The target was a C-type lysozyme inhibitor domain-containing protein from Chromobacterium.

Target sequence: MKNKLLLPLALLPVLAWADCGAGAKTVFACTTKAGKKVELCDAGKTIRYAFGKPGAPEIALSVERKRASTGQWTGVGSPSYTVNVPNGDTVYTVFWGVDRNVESLPVEAGVHVYVKEKWAATVYCSGKKPILQEMEDIKLPAEVI

Starting minibinder sequence: MIEEELKAFLEQVDTFTDDKVKKMKKLKKEARKRRQFVIFNSIMAKLYKKFKDDPDFKKFLKKVEE

A model of the two together, with the target as the first chain:
Amino acid sequence: MKNKLLLPLALLPVLAWADCGAGAKTVFACTTKAGKKVELCDAGKTIRYAFGKPGAPEIALSVERKRASTGQWTGVGSPSYTVNVPNGDTVYTVFWGVDRNVESLPVEAGVHVYVKEKWAATVYCSGKKPILQEMEDIKLPAEVI
Amino acid sequence: MIEEELKAFLEQVDTFTDDKVKKMKKLKKEARKRRQFVIFNSIMAKLYKKFKDDPDFKKFLKKVEE
């Protein structure tokens, strides 16, 4: 007789796109309208940013924590948070905010790309897919505008 | 992209006139329309840090939030 332990593995709905791995905390993750993944990980000494197809990123960055920065706004009814990840002349600004002054509670989330301090592109998270954000009160240098 | 307009406004603000309230309200409305209110909030956070102890700024902010 085979010794079968049929463990009913409770399928914890692992947030499939919250995959920063052991030793890092996912602080932002979303799927874009084009079906690509945005990931931002806090690995302690480094901040990691990745963008692209799952498992095959087009962009993968790891920067020292002190080189990243954060924007924090908790003004009346419309909190928003950013993390800026530099790479040479380019900055990737991961952003999330909710407008609590509008009944539908619209969320704005994605990545702004700046090249030599000029806006170059924006990639928005899909409104149809889950968005994970834990950028509130992240301990990083305050962003400079 | 409203960011350039907001940065230009930030560089030029030295008094908090009614004309500046109107301009900021217009930019706030446009930011919501264009899905750019997080950029608007980032600029407001900078103004707040610079002017949080200025009673004219407190009045300005209240008018803009109306």
């Amino acid at each position: 007789m085979k010794n079968k332990l049929l463990l009913p593995l409770a399928l914890l709905p692992v947030l499939a796109w919250a995959d920063c791995g052991a030793g890092a905390k996912t602080v932002f993750a979303c799927t874009t309208k084009a079906g690509k993944k945005v990931e931002l990980c806090d690995a302690g000494k480094t901040i990691r940013y990745a963008f692209g197809k799952p498992g095959a990123p087009e962009i993968a960055l790891s920067v020292e924590r002190k080189r990243a920065s954060t924007g924090q706004w908790t003004g009346v009814g419309s909190p928003s948070y950013t993390v800026n990840v530099p790479n040479g002349d380019t900055v990737y600004t991961v952003f999330w905010g909710v407008d609590r002054n509008v009944e539908s509670l619209p969320v704005e989330a994605g990545v702004h790309v700046y090249v030599k301090e000029k806006w170059a592109a924006t990639v928005y998270c899909s409104g149809k897919k889950p968005i994970l954000q834990e950028m509130e009160d992240i301990k990083l240098p305050a962003e400079v505008i | 992209m409203i960011e350039e307009e907001l940065k230009a406004f930030l560089e030029q603000v030295d008094t908090f006139t009614d004309d500046k309230v109107k301009k900021m309200k217009k930019l706030k409305k446009e930011a919501r329309k264009r899905r750019q209110f997080v950029i608007f909030n980032s600029i407001m956070a900078k103004l707040y840090k610079k002017f949080k102890d200025d009673p004219d700024f407190k009045k300005f902010l209240k008018k803009v939030e109306e």

All structures and binding effects were predicted from modelled interfaces rather than measured.

## Mutant 1

With M1H, E3Y, R34D and R35I, predicted binding deteriorated sharply. In the starting template, binder Met1 lay against target Trp119, Glu3 hydrogen-bonded to target Tyr114, and Arg35 engaged target Tyr124 and the Val107 backbone, while Arg34 was peripheral. The mutant had no reliable pose, and no single swap could be blamed.

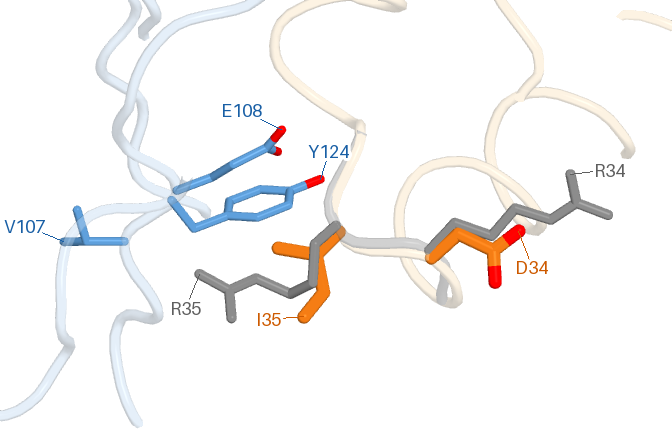
R35I and R34D near target Val107, Glu108 and Tyr124, with old side chains gray, new ones orange and target residues blue. Here and below, any dashes link polar atoms that lie close in one sampled model; some don't hold up in repeat predictions, and the text doesn't count them.

## Mutant 2

K7F with R35Q gave a much looser predicted binder than the template. Binder Lys7 had rested on target Ile145, and Arg35 on target Tyr124. Both swaps removed a positive charge, but without a dependable pose their effects remained unresolved.

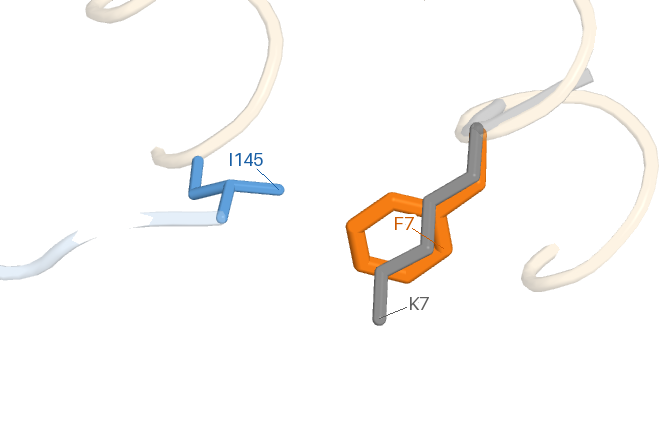
K7F near target Ile145, overlaid on the template's pose.

## Mutant 3

The N41W mutant's predicted affinity sank below the template's. Binder Asn41, in helix 3, had packed against target Trp73 and hydrogen-bonded to target Ser80 and the Ser78 backbone. The new pose was uncertain, but a bulky indole probably could not reproduce the small amide's bonds.

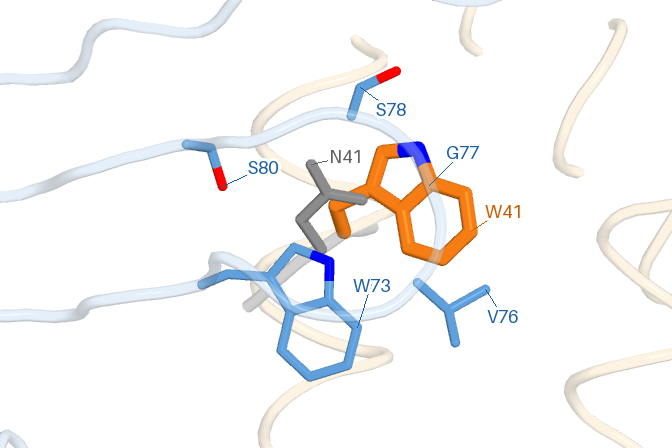
N41W with target Trp73, Ser78 and Ser80.

## Mutant 4

N41L greatly weakened predicted binding and left no trustworthy pose. Leucine is close to asparagine in size but has no side-chain hydrogen-bonding groups, suggesting that the bonds to target Ser78 and Ser80 mattered beyond simply filling space.

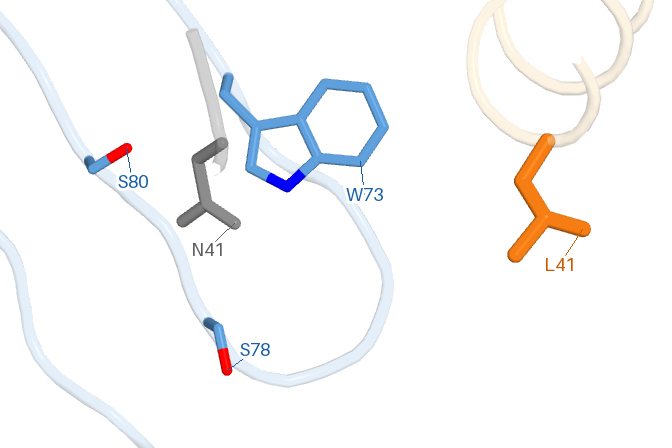
N41L near target Trp73, Ser78 and Ser80, overlaid on the template's pose.

## Mutant 5

The binder bearing N41F fell far short of the template in predicted binding and could not be placed reliably. A phenyl ring might have suited target Trp73, but it offered no equivalent of the amide's bonds to the two target serines.

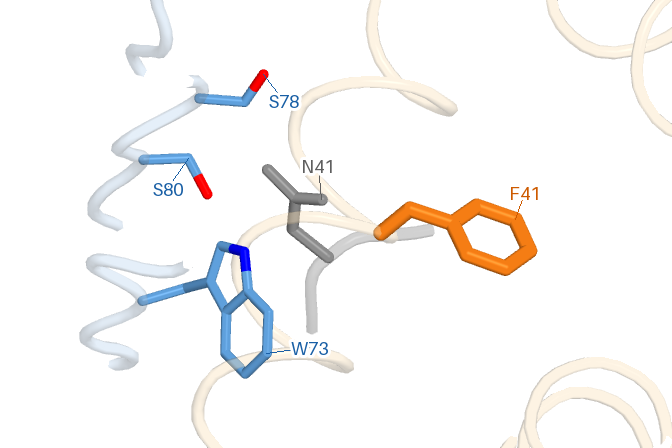
N41F near target Trp73, Ser78 and Ser80, overlaid on the template's pose.

## Mutant 6

With S42R, predicted binding improved. Binder Ser42, in helix 3, had only grazed the target. Arginine packed against target Thr82 and Ile145, hydrogen-bonded to Asn84 and formed a salt bridge with Glu143. Its length and charged tip apparently reached partners that serine could not engage. Binder Tyr48 also gained contact with target Trp73, and this mutant became the template.

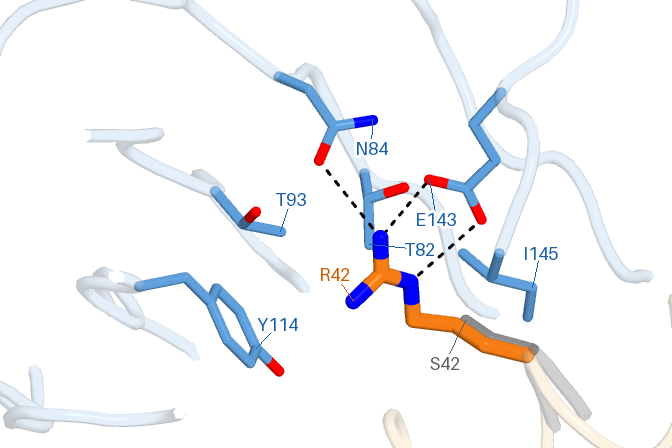
S42R with target Thr82, Asn84, Glu143 and Ile145.

## Mutant 7

R32K, V38F, L47F and E65L together produced a far looser predicted binder, with no settled pose. Binder Arg32 had formed a salt bridge with target Asp99, and Val38 had sat against target Ser80 and Phe95, while Leu47 and Glu65 made little or no contact. Crowding at position 38 was a plausible but untested cause.

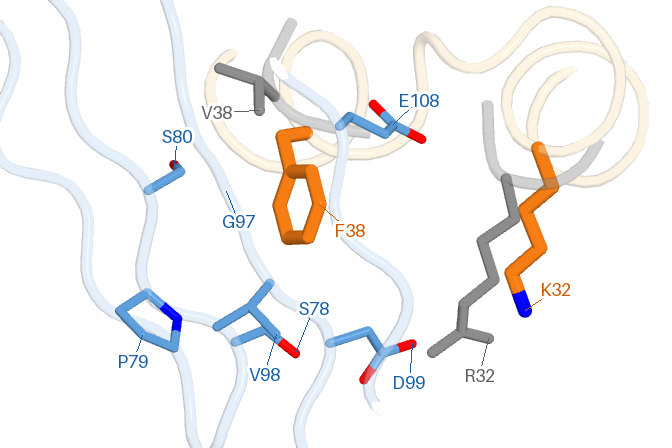
V38F and R32K with target Ser80, Asp99 and Glu108.

## Mutant 8

The computed affinity of F37H dropped below the template's. Binder Phe37, near the start of helix 3, had packed against target Asp99 and Glu108. Histidine kept the Asp99 contact and the backbone hydrogen bond to Glu108 but no longer packed against Glu108, so the smaller ring may have covered this surface less well.

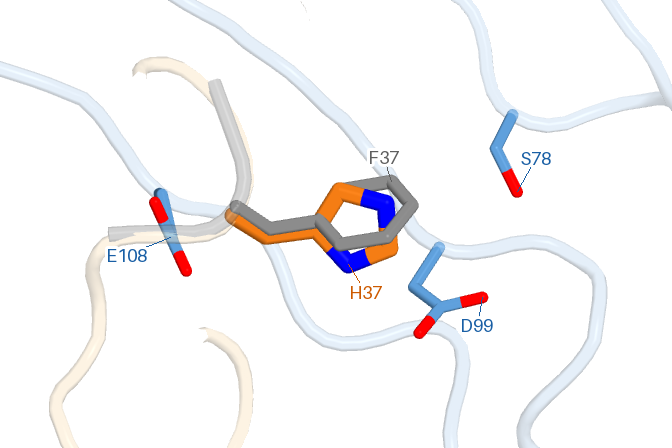
F37H with target Ser78, Asp99 and Glu108.

## Mutant 9

R34L with N41Y weakened predicted binding severely, and the pose was unreliable. Binder Arg34 had merely brushed target Tyr124, so the loss of Asn41 and its hydrogen bonds was the likelier cause, consistent with the earlier single swaps.

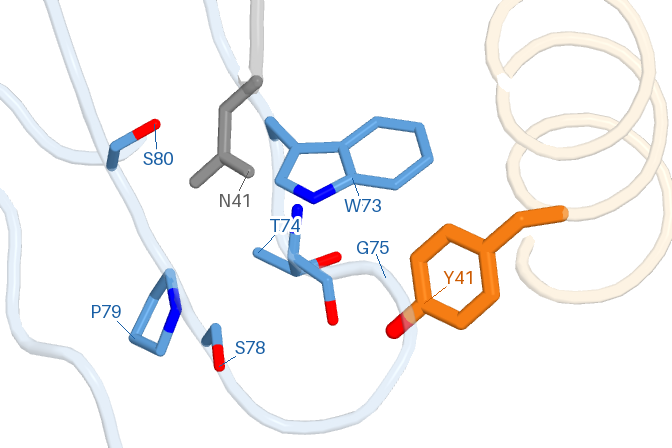
N41Y near target Trp73, Ser78 and Ser80, overlaid on the template's pose.

## Mutant 10

The binder bearing E11K, R32I, F37H and K63E outperformed the template in predicted binding. Binder Ile32 gave up the salt bridge to target Asp99 and contact with Val102, and His37 again lost packing against target Glu108. Binder positions 11 and 63 had no steady target contact before or after. Binder Leu61 newly met target Trp73, but the contacts did not otherwise explain the gain, especially as F37H alone had been unfavorable. All four swaps were carried forward.

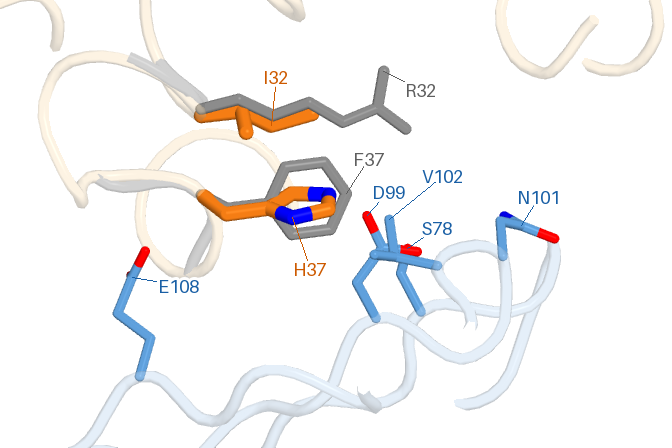
F37H and R32I with target Asp99, Val102 and Glu108.

## Mutant 11

With Q36H, predicted binding deteriorated steeply. Binder Gln36, at the start of helix 3, had hydrogen-bonded to target Glu108 through its backbone, and histidine retained that bond. The contacts therefore left the loss unexplained.

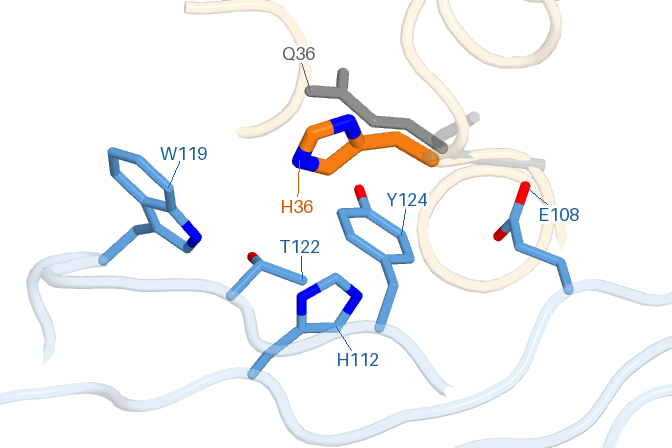
Q36H with target Glu108, His112 and Tyr124.

## Mutant 12

E3F with L61M yielded a much looser predicted binder. In helix 1, binder Phe3 still lay against target Tyr114 but lacked glutamate's hydrogen bond to it. In helix 4, Met61 did not maintain leucine's contact with target Trp73. Binder His37 also lost its packing against target Asp99. Any of these losses could have contributed.

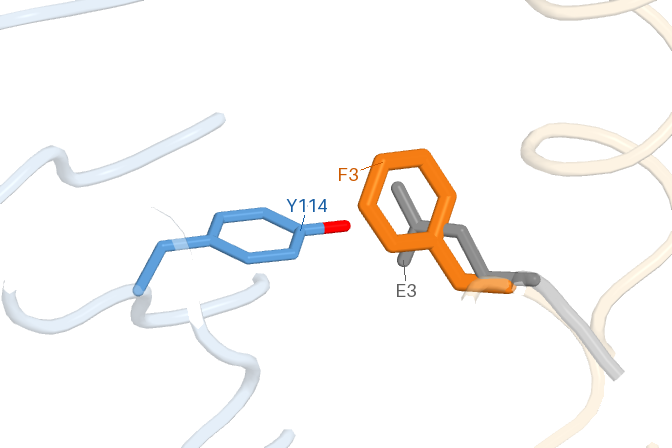
E3F beside target Tyr114.

## Mutant 13

With K23Q and R35K, predicted affinity rose above the template's. Binder position 23, in helix 2, had no steady target contact in either form. In the following loop, Lys35 kept arginine's packing and backbone hydrogen bond with target Tyr124, and remained near the like-charged target Lys33. The unchanged contacts did not account for the gain. Both swaps entered the template.

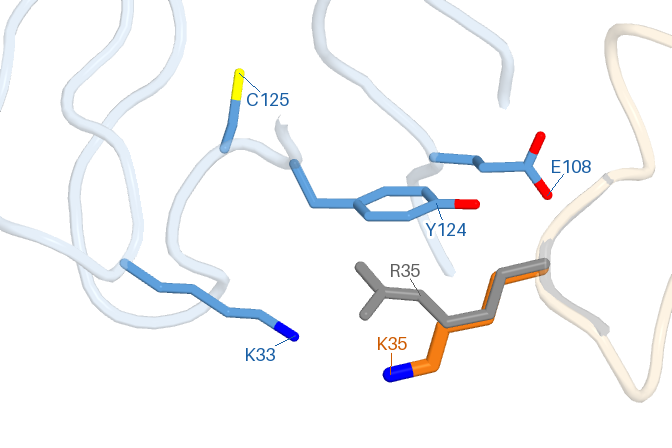
R35K with target Lys33, Glu108 and Tyr124.

## Mutant 14

N41G with M44E greatly weakened predicted binding, leaving no credible pose. Both binder residues had packed against target Trp73. Glycine removed the hydrogen-bonding amide and could destabilize helix 3, while glutamate replaced a hydrophobic contact with a charge. Either might have been responsible.

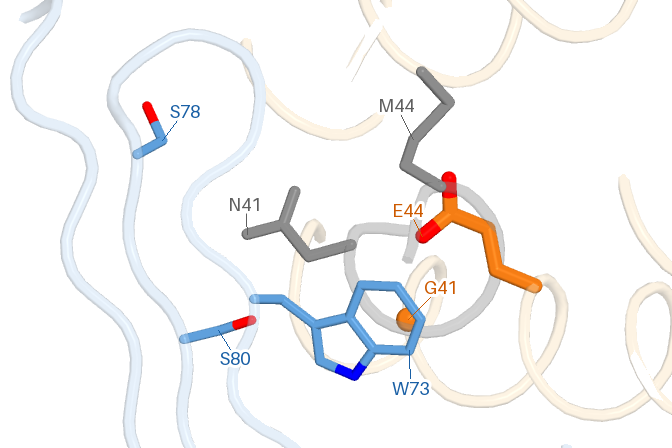
N41G and M44E with target Trp73, Ser78 and Ser80.

## Mutant 15

The binder bearing K46Y was predicted to perform about like the template. Binder Lys46, in helix 3, had packed against target Ile145 and hydrogen-bonded to its backbone. Tyrosine kept only the packing, suggesting that the bond was dispensable or that the ring compensated. The template retained lysine.

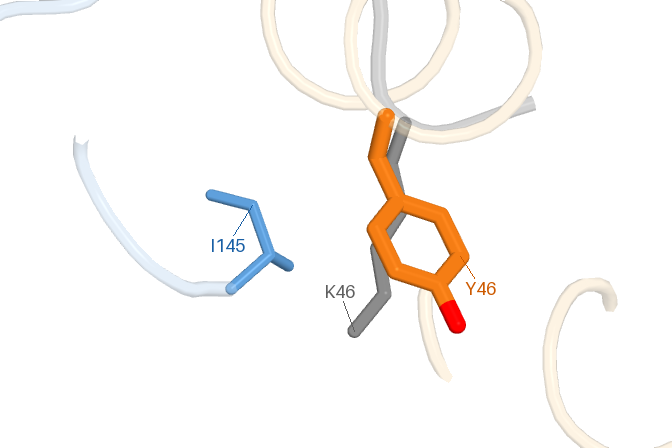
K46Y beside target Ile145.

## Mutant 16

With V38L, predicted binding deteriorated markedly, and the pose became uncertain. Binder Val38 had nestled against target Ser80, Phe95 and Glu108, with a backbone hydrogen bond to Glu108. Leucine is also hydrophobic but longer and differently branched, which pointed to a site with little spare room.

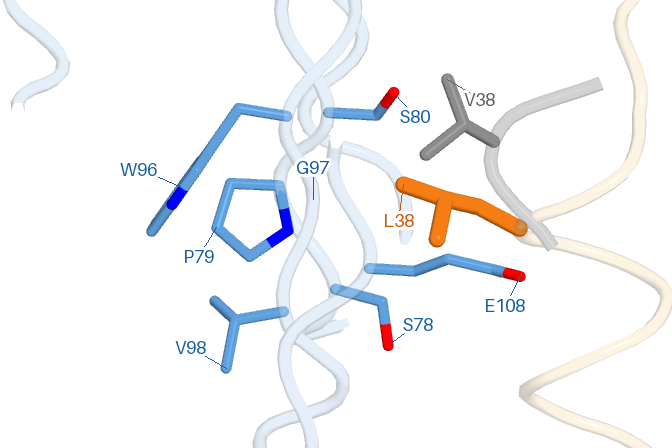
V38L with target Ser80, Gly97 and Glu108.

## Mutant 17

E3L, H37Y, V38M and I39N made a far looser predicted binder that could not be positioned confidently. The swaps removed binder Glu3's hydrogen-bonding group beside target Tyr114, enlarged positions 37 and 38 near target Glu108, and made Ile39 polar where it had packed against target His112. The result fitted a tight site at position 38 without isolating it.

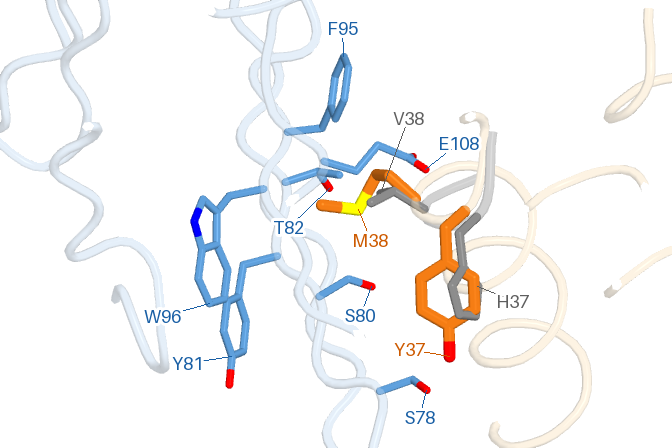
V38M and H37Y near target Ser80, Phe95 and Glu108, overlaid on the template's pose.

## Mutant 18

The predicted affinity of R42Q with L61Q sank far below the template's, with no dependable pose. Neutral glutamine could not replace binder Arg42's salt bridge to target Glu143, and a polar residue at binder position 61 probably suited target Trp73 less well than leucine. The two effects were not separated.

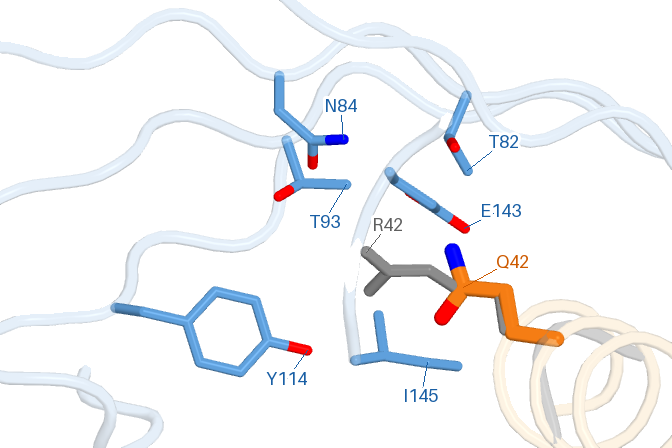
R42Q with target Thr82, Asn84, Glu143 and Ile145.

## Final design and target preferences

Mutant 13 was the best design overall, carrying E11K, K23Q, R32I, R35K, F37H, S42R and K63E. Its predicted binding was far better than the starting design's, and its interface was modelled with confidence.

Final sequence: MIEEELKAFLKQVDTFTDDKVKQMKKLKKEAIKRKQHVIFNRIMAKLYKKFKDDPDFKKFLKEVEE

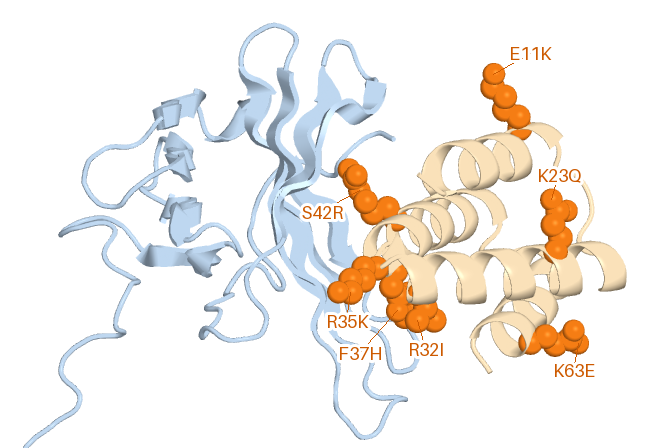
The final complex, with the target pale blue, the binder pale orange and side chains differing from the start as orange spheres.

The predictions favored an interface carried by binder helix 3. They called for a compact valine at position 38 against target Ser80 and Phe95, an asparagine at 41 bonding to target Ser78 and Ser80, and a long, positive arginine at 42 reaching target Asn84 and Glu143. Binder residues 36 to 38 held target Glu108 through their backbone, with glutamine preferred to histidine at 36.

Support from the other contacts was less directly tested. Binder Met44, Ala45, Tyr48 and Leu61 provided hydrophobic packing against target Trp73, Ile39 met target His112, Glu3 bonded to target Tyr114, and Lys35 rested on target Tyr124. Binder position 46 accepted lysine or tyrosine, and the salt bridge to target Asp99 was not essential. The predictions argued most consistently against enlarging Val38 or replacing Asn41, and, from combined swaps only, against losing the charge at 42 or placing polar residues against target Trp73 at binder positions 44 and 61.